# Nanobody substitutions against a TusA family sulfurtransferase

The target is a sulfurtransferase TusA family protein from Gammaproteobacteria.

Target sequence: MNTRVSVVLFCNFKVENMYLDARGLRCPMPLLKLKQALHGLAVNDILTVSTTDAVSQRDFVAFLGQTKHQLLLSEQRGDEFYFEIKKGV

Starting nanobody, numbered sequentially along the chain: EVKLVESGGGLVQPGGSLRLSCAASGFTVSSYYMGWYRQTPGKQRDLVADIYNEEYINYGDSVKGRFTISRDNTKNTVYLQMNSLKPEDTAVYYCAALSVGWDDDFYWGQGTQVTVSS

However plausible they seem, the structures and binding effects described here are computed, not measured.

## Design 1

What do D50E and Y56N, both in the binder's CDR2, do?

Prediction: The calculation disfavors them, so the starting nanobody remains the running best. Glu50 keeps aspartate's salt bridge to target Lys33 and hydrogen bond to target Gln36. The smaller Asn56 retains target Met29 but loses target Leu25, and binder Asp104 loses a hydrogen bond to target His39. Either loss may contribute.

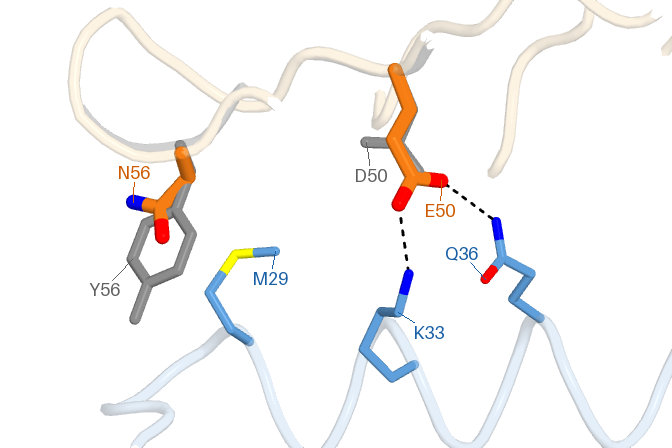
D50E and Y56N near target Met29, Lys33 and Gln36, with the old binder overlaid on the new pose (old side chains gray, new orange, target blue). Dashes in these pictures mark polar contacts in a single prediction; the text goes by what most predictions agree on, which may be fewer bonds.

## Design 2

How do D50K and Y56W fare at the same positions?

Prediction: They are predicted to be strongly deleterious and are discarded. No reliable pose emerges. Lysine puts a positive charge where aspartate paired with target Lys33, suggesting repulsion, though the bulkier tryptophan may also fit poorly.

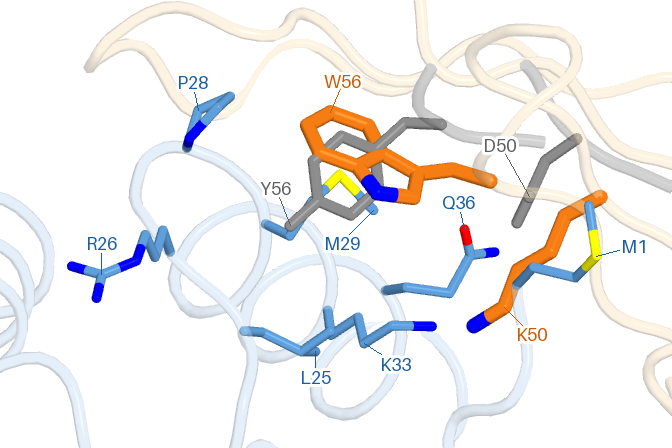
D50K and Y56W with target residues including Leu25, Met29, Lys33 and Gln36.

## Design 3

What follows from Y52L in CDR2 and W102Y in CDR3?

Prediction: The pair is predicted to stabilize the complex and enters the running best. Tyr102 preserves tryptophan's packing against target Leu31, Asp59, Ala62 and Phe63 and adds a hydrogen bond to that aspartate. This may outweigh the losses: Leu52 keeps target Leu32 but gives up Pro28 and Met29, while binder Tyr33 and Asp104 lose some contact with target Lys33 and His39, respectively.

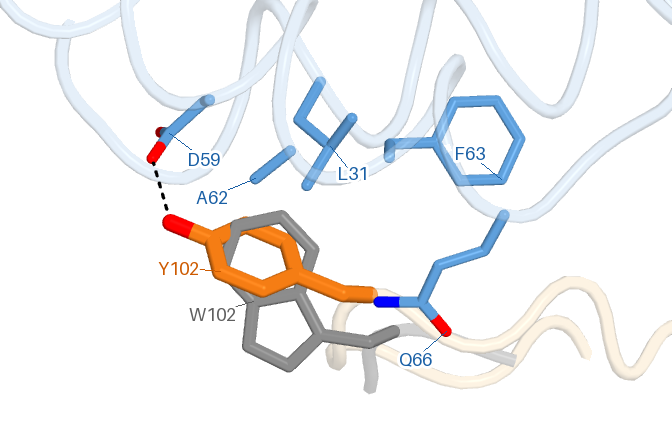
W102Y among target Leu31, Asp59, Ala62, Phe63 and Gln66.

## Design 4

What about D50L in CDR2 with F106M in CDR3?

Prediction: The calculation strongly disfavors the design, and it is dropped. Its placement on the target is uncertain. Leucine cannot reproduce the salt bridge to target Lys33, a likely cost, while methionine replaces a ring that rested on target His39.

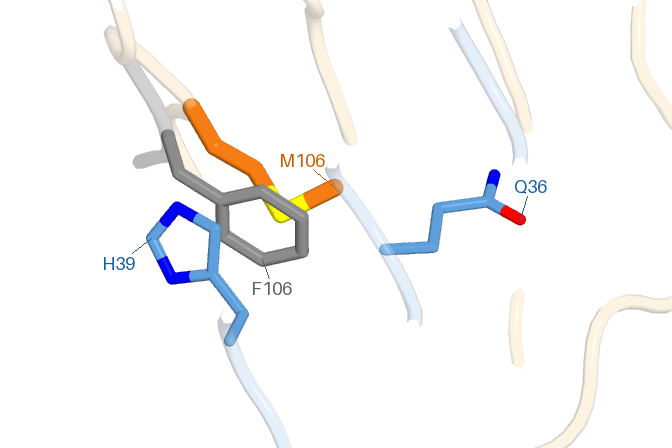
F106M with target Gln36 and His39.

## Design 5

How does CDR3 respond to L98E and G101Y?

Prediction: A large destabilization of the complex is predicted, so neither stays. Leu98 lay against target Leu32, Lys35 and Gln36, and the Gly101 backbone bonded to that lysine. Added charge and bulk may disrupt this arrangement, but there is no dependable pose to check.

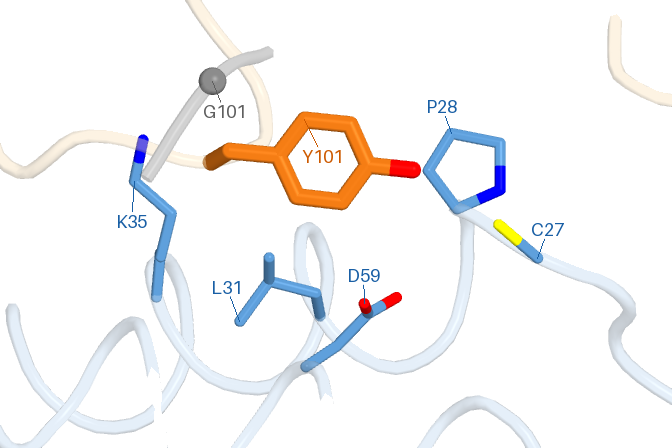
G101Y with target Cys27, Pro28, Leu31, Lys35 and Asp59.

## Design 6

What happens with V100L and G101I, neighbors in CDR3?

Prediction: They are predicted to be deleterious, and the running best stands. Leu100 still meets target Leu32, and Ile101 keeps the backbone hydrogen bond to target Lys35. The contacts do not explain the result.

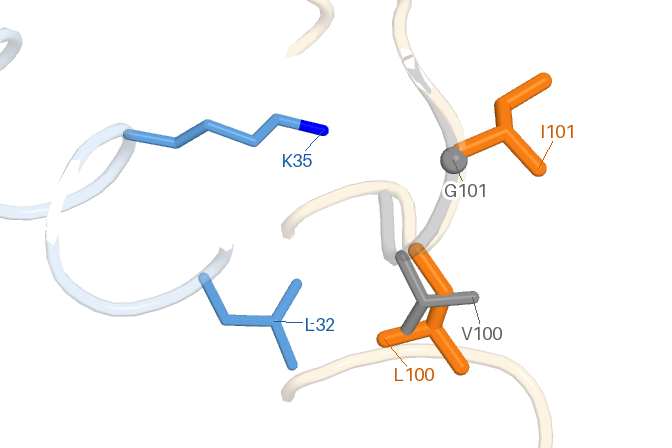
V100L and G101I beside target Leu32 and Lys35.

## Design 7

What is the effect of Y33L in CDR1 and Y102F in CDR3?

Prediction: The pair is disfavored by the calculation and set aside. Binder Leu33 keeps target Leu32 but loses the packing on target Met29 and the hydrogen bond to target Lys33. Phe102 packs as tyrosine did but, lacking a hydroxyl, loses the bond to target Asp59. The pose also shifts, and either substitution could be responsible.

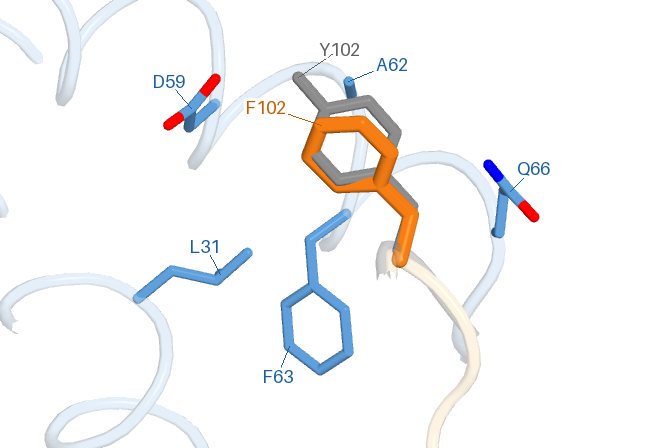
Y102F among target Leu31, Asp59, Ala62, Phe63 and Gln66.

## Design 8

How does D50E in CDR2 fare alongside F106L in CDR3?

Prediction: The calculation favors this combination, and both join the running best. Glu50 holds target Lys33 and Gln36 as aspartate did, and Leu106 takes over the packing on target His39. The pose shifts, and binder Leu52 leaves target Leu32. The overall fit may improve, but no new contact accounts for the gain.

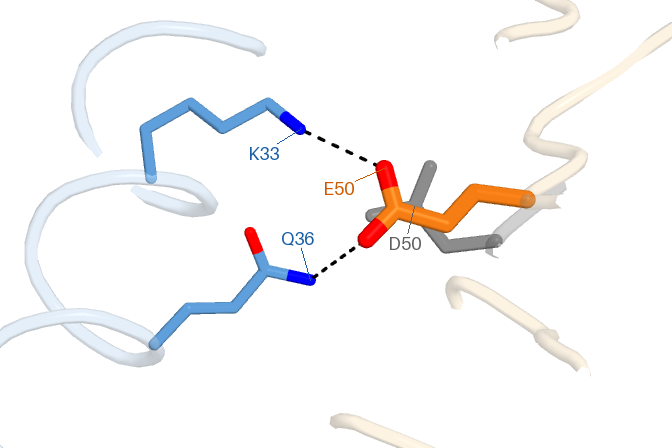
D50E with target Lys33 and Gln36.

## Design 9

What do Y33L and Y102F do in this new background?

Prediction: Again they are predicted to be deleterious and are dropped. Binder position 33 loses target Met29, Lys33 and Gln36, and position 102 loses its hydrogen bond to target Asp59. Binder Leu52 regains target Leu32, apparently too little to compensate.

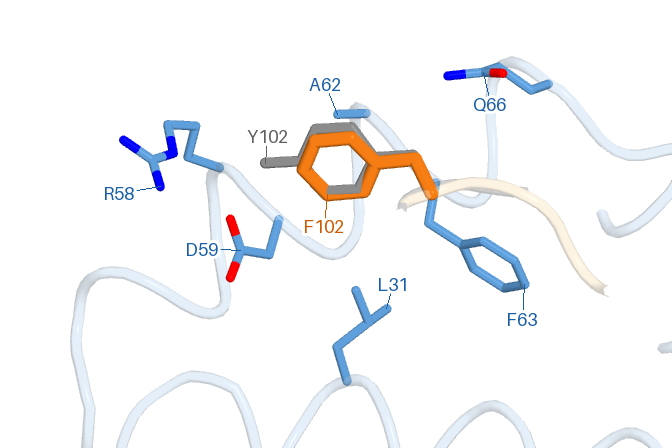
Y102F with target residues including Arg58, Asp59 and Phe63.

## Design 10

What comes of N58T in CDR2 and D103V in CDR3?

Prediction: The pair is predicted to be roughly neutral and is not adopted. Binder Asn58 only grazed target Lys33, and Thr58 makes no lasting contact. Val103 preserves the hydrogen bond to target Lys35, which uses the binder's backbone and so probably does not need aspartate.

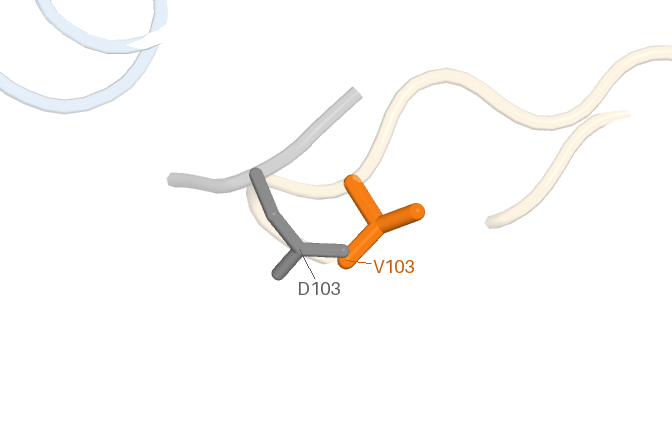
D103V, with no target residue near enough to show.

## Design 11

What if CDR3 carries L98R and D103W?

Prediction: The design is heavily disfavored by the calculation and is discarded. No convincing pose is found. Arginine replaces leucine's packing on target Leu32 and Lys35 with a charge that the lysine may repel, and tryptophan could disturb the backbone bond at binder position 103.

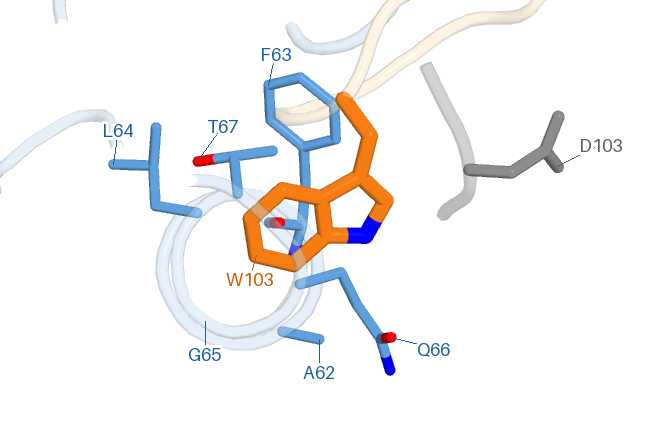
D103W overlaid on the earlier design's pose, with target Ala62 through Thr67.

## Design 12

How do E50W in CDR2 and V100Q in CDR3 compare with the running best?

Prediction: They are predicted to destabilize the complex greatly, and neither is kept. Trp50 loses the salt bridge to target Lys33 and merely brushes target Gln36. Polar Gln100 trades valine's packing on target Leu32 for glancing contacts. Both losses plausibly matter.

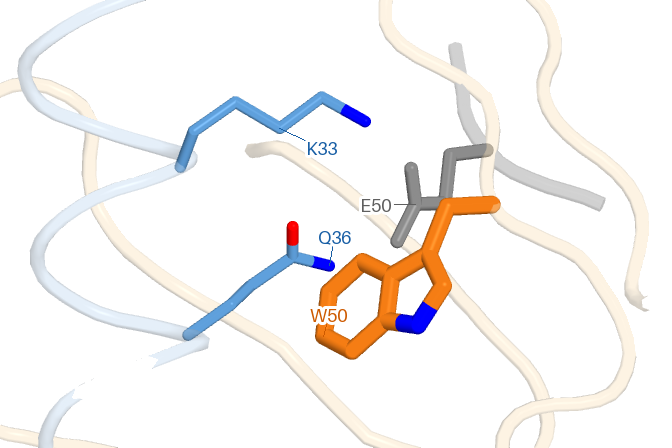
E50W with target Lys33 and Gln36.

## Design 13

What results from G101P and Y102W in CDR3?

Prediction: A strongly deleterious effect is predicted, leaving the running best unchanged. Pro101 retains the backbone bond to target Lys35, and binder Leu52 regains target Leu32. Trp102 covers the same patch as tyrosine without bonding to target Asp59. That loss, or proline's restriction of the loop, may be the cause.

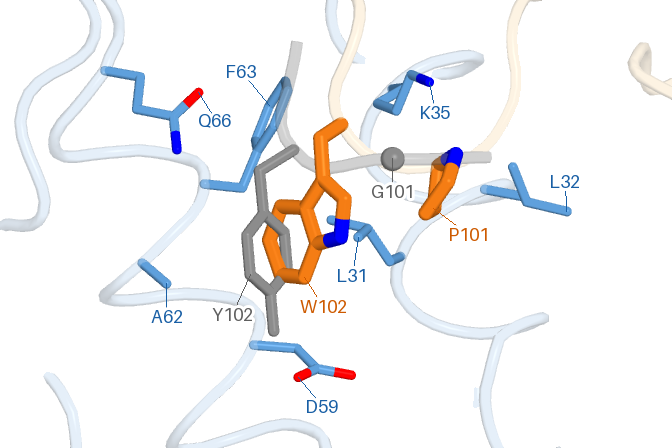
G101P and Y102W with target residues including Lys35, Asp59 and Phe63.

## Design 14

Where do V100A and Y102M, also in CDR3, lead?

Prediction: The calculation disfavors them, and both are dropped. The shorter Ala100 hardly reaches target Leu32, which also loses binder Leu98 while gaining binder Leu52. Met102 maintains tyrosine's packing but not its hydrogen bond to target Asp59. Thinner packing at position 100 and the missing bond are likely costs.

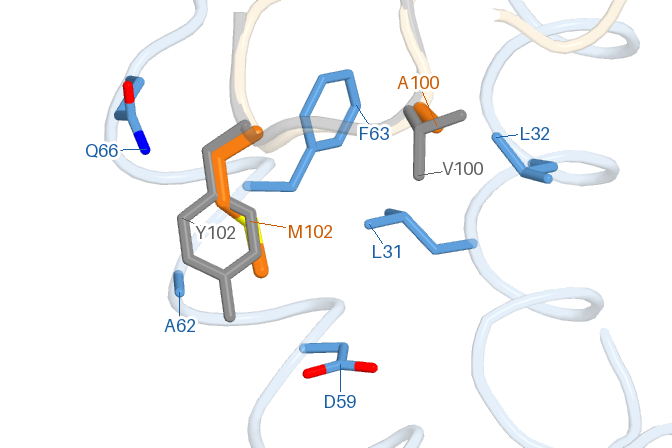
V100A and Y102M near target residues including Leu32 and Asp59, with the old binder overlaid on the new pose.

## Design 15

What about the CDR3 substitutions S99W and Y102N?

Prediction: They are predicted to destabilize the complex severely and are not retained. The binder cannot be placed reliably. Asparagine may be too small and polar for the patch around target Leu31 and Phe63, while tryptophan may crowd the spot where the Ser99 backbone bonded to target Lys35.

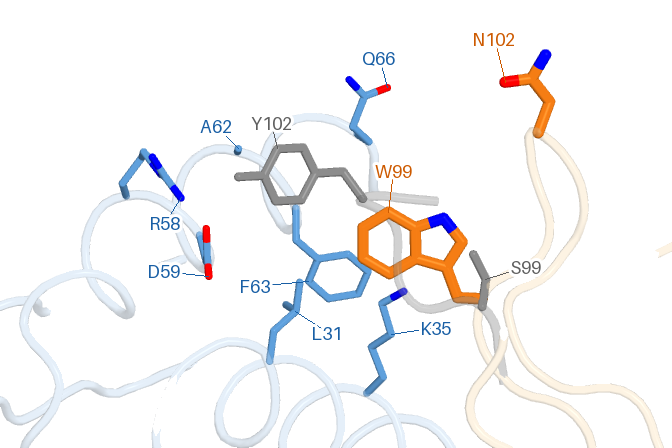
S99W and Y102N overlaid on the earlier design's pose, near target residues including Lys35 and Asp59.

## Design 16

How do Y33H in CDR1 and Y102W in CDR3 perform?

Prediction: The calculation strongly disfavors the pair, so the running best holds. Binder His33 keeps only target Leu32, losing Met29, Lys33 and Gln36. Trp102 again lacks the hydrogen bond to target Asp59. Although binder Leu52 regains target Leu32, these rings appear unable jointly to replace the tyrosines.

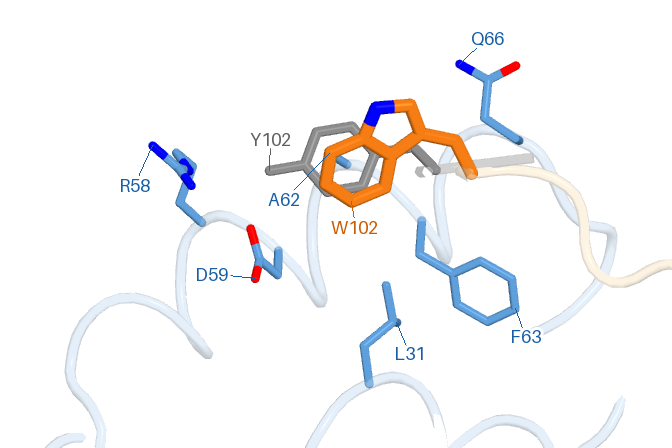
Y102W with target residues including Leu31, Asp59 and Phe63.

## Design 17

What do V29F in CDR1 and Y56N in CDR2 bring?

Prediction: They are predicted to be beneficial and become part of the running best. Binder position 29 has no persistent target contact before or after, and Asn56 rests on target Met29 as tyrosine did, so the contacts leave the gain unexplained. Unlike in design 1, Tyr56 has no packing on target Leu25 to lose, which may make it easier to replace.

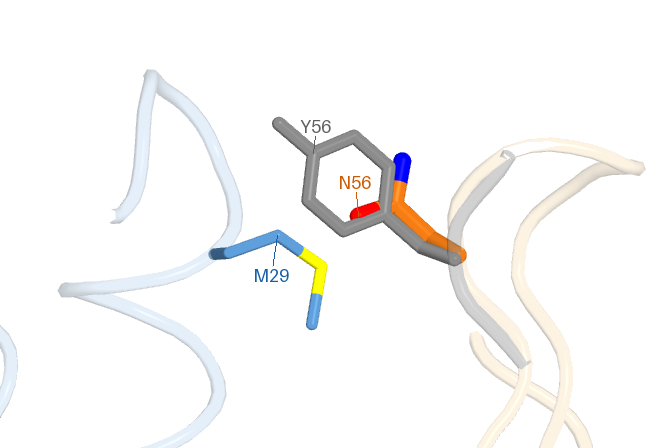
Y56N beside target Met29, with the old binder overlaid on the new pose.

## Design 18

What is the effect of L52I in CDR2 with L98F in CDR3?

Prediction: The design is predicted to be highly deleterious and is set aside. Leu52 touched target Pro28, and Leu98 fitted against target Leu32, Lys35 and Gln36. Altered branching or a larger ring may spoil the fit, though no trustworthy pose shows how.

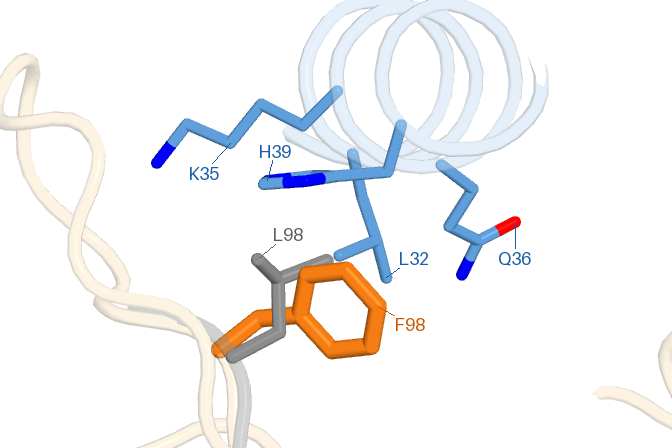
L98F with target Leu32, Lys35, Gln36 and His39.

## Design 19

How do L98W and D104G fare in CDR3?

Prediction: They are strongly disfavored by the calculation, and neither is carried forward. The binding mode is unresolved. Tryptophan may be too large for leucine's site, and glycine removes a side chain from a residue that hydrogen-bonded to target His39 and lay against target Phe63.

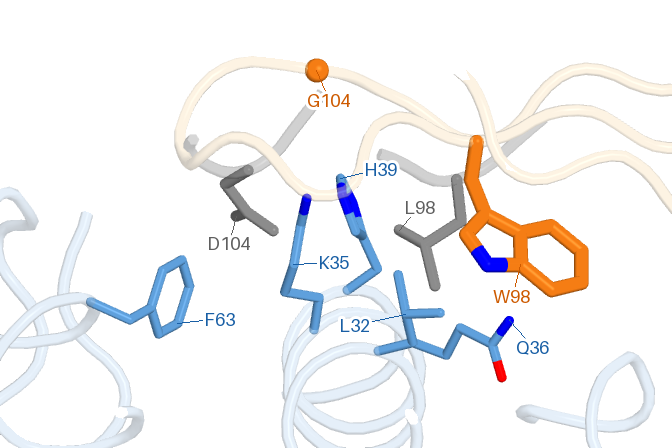
L98W and D104G with target Leu32, Lys35, Gln36, His39 and Phe63.

## Which design is best overall?

Design 17, carrying V29F, D50E, Y52L, Y56N, W102Y and F106L, is strongly favored by the calculation over the start, and its interface is modelled with confidence.

Final sequence: EVKLVESGGGLVQPGGSLRLSCAASGFTFSSYYMGWYRQTPGKQRDLVAEILNEENINYGDSVKGRFTISRDNTKNTVYLQMNSLKPEDTAVYYCAALSVGYDDDLYWGQGTQVTVSS

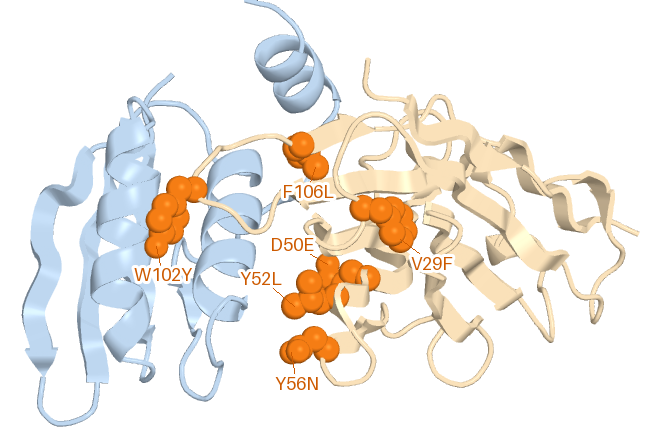
The final complex, with the target pale blue, the binder pale orange and substituted side chains as orange spheres.

## What does this target want from a binder?

Because substitutions come in pairs, preferences at single positions are inferences. The predictions favor an acidic side chain at binder position 50, facing target Lys33 and Gln36. At position 102 they favor tyrosine, which packs on target Leu31, Ala62 and Phe63 and, in the final model, hydrogen-bonds to target Arg58 and Asp59.

Around target Leu32, they favor keeping binder Tyr33 and the medium-sized aliphatic Leu98 and Val100. The backbones of binder Ser99, Gly101 and Asp103 hold target Lys35, while binder Asp104 and Leu106 meet target His39. Binder positions 52, 56 and 106 appear not to need aromatic rings.

The predictions argue against losing the acid at binder position 50, replacing the tyrosines at 33 and 102, putting charge or aromatic bulk at 98, and enlarging Ser99 or Gly101.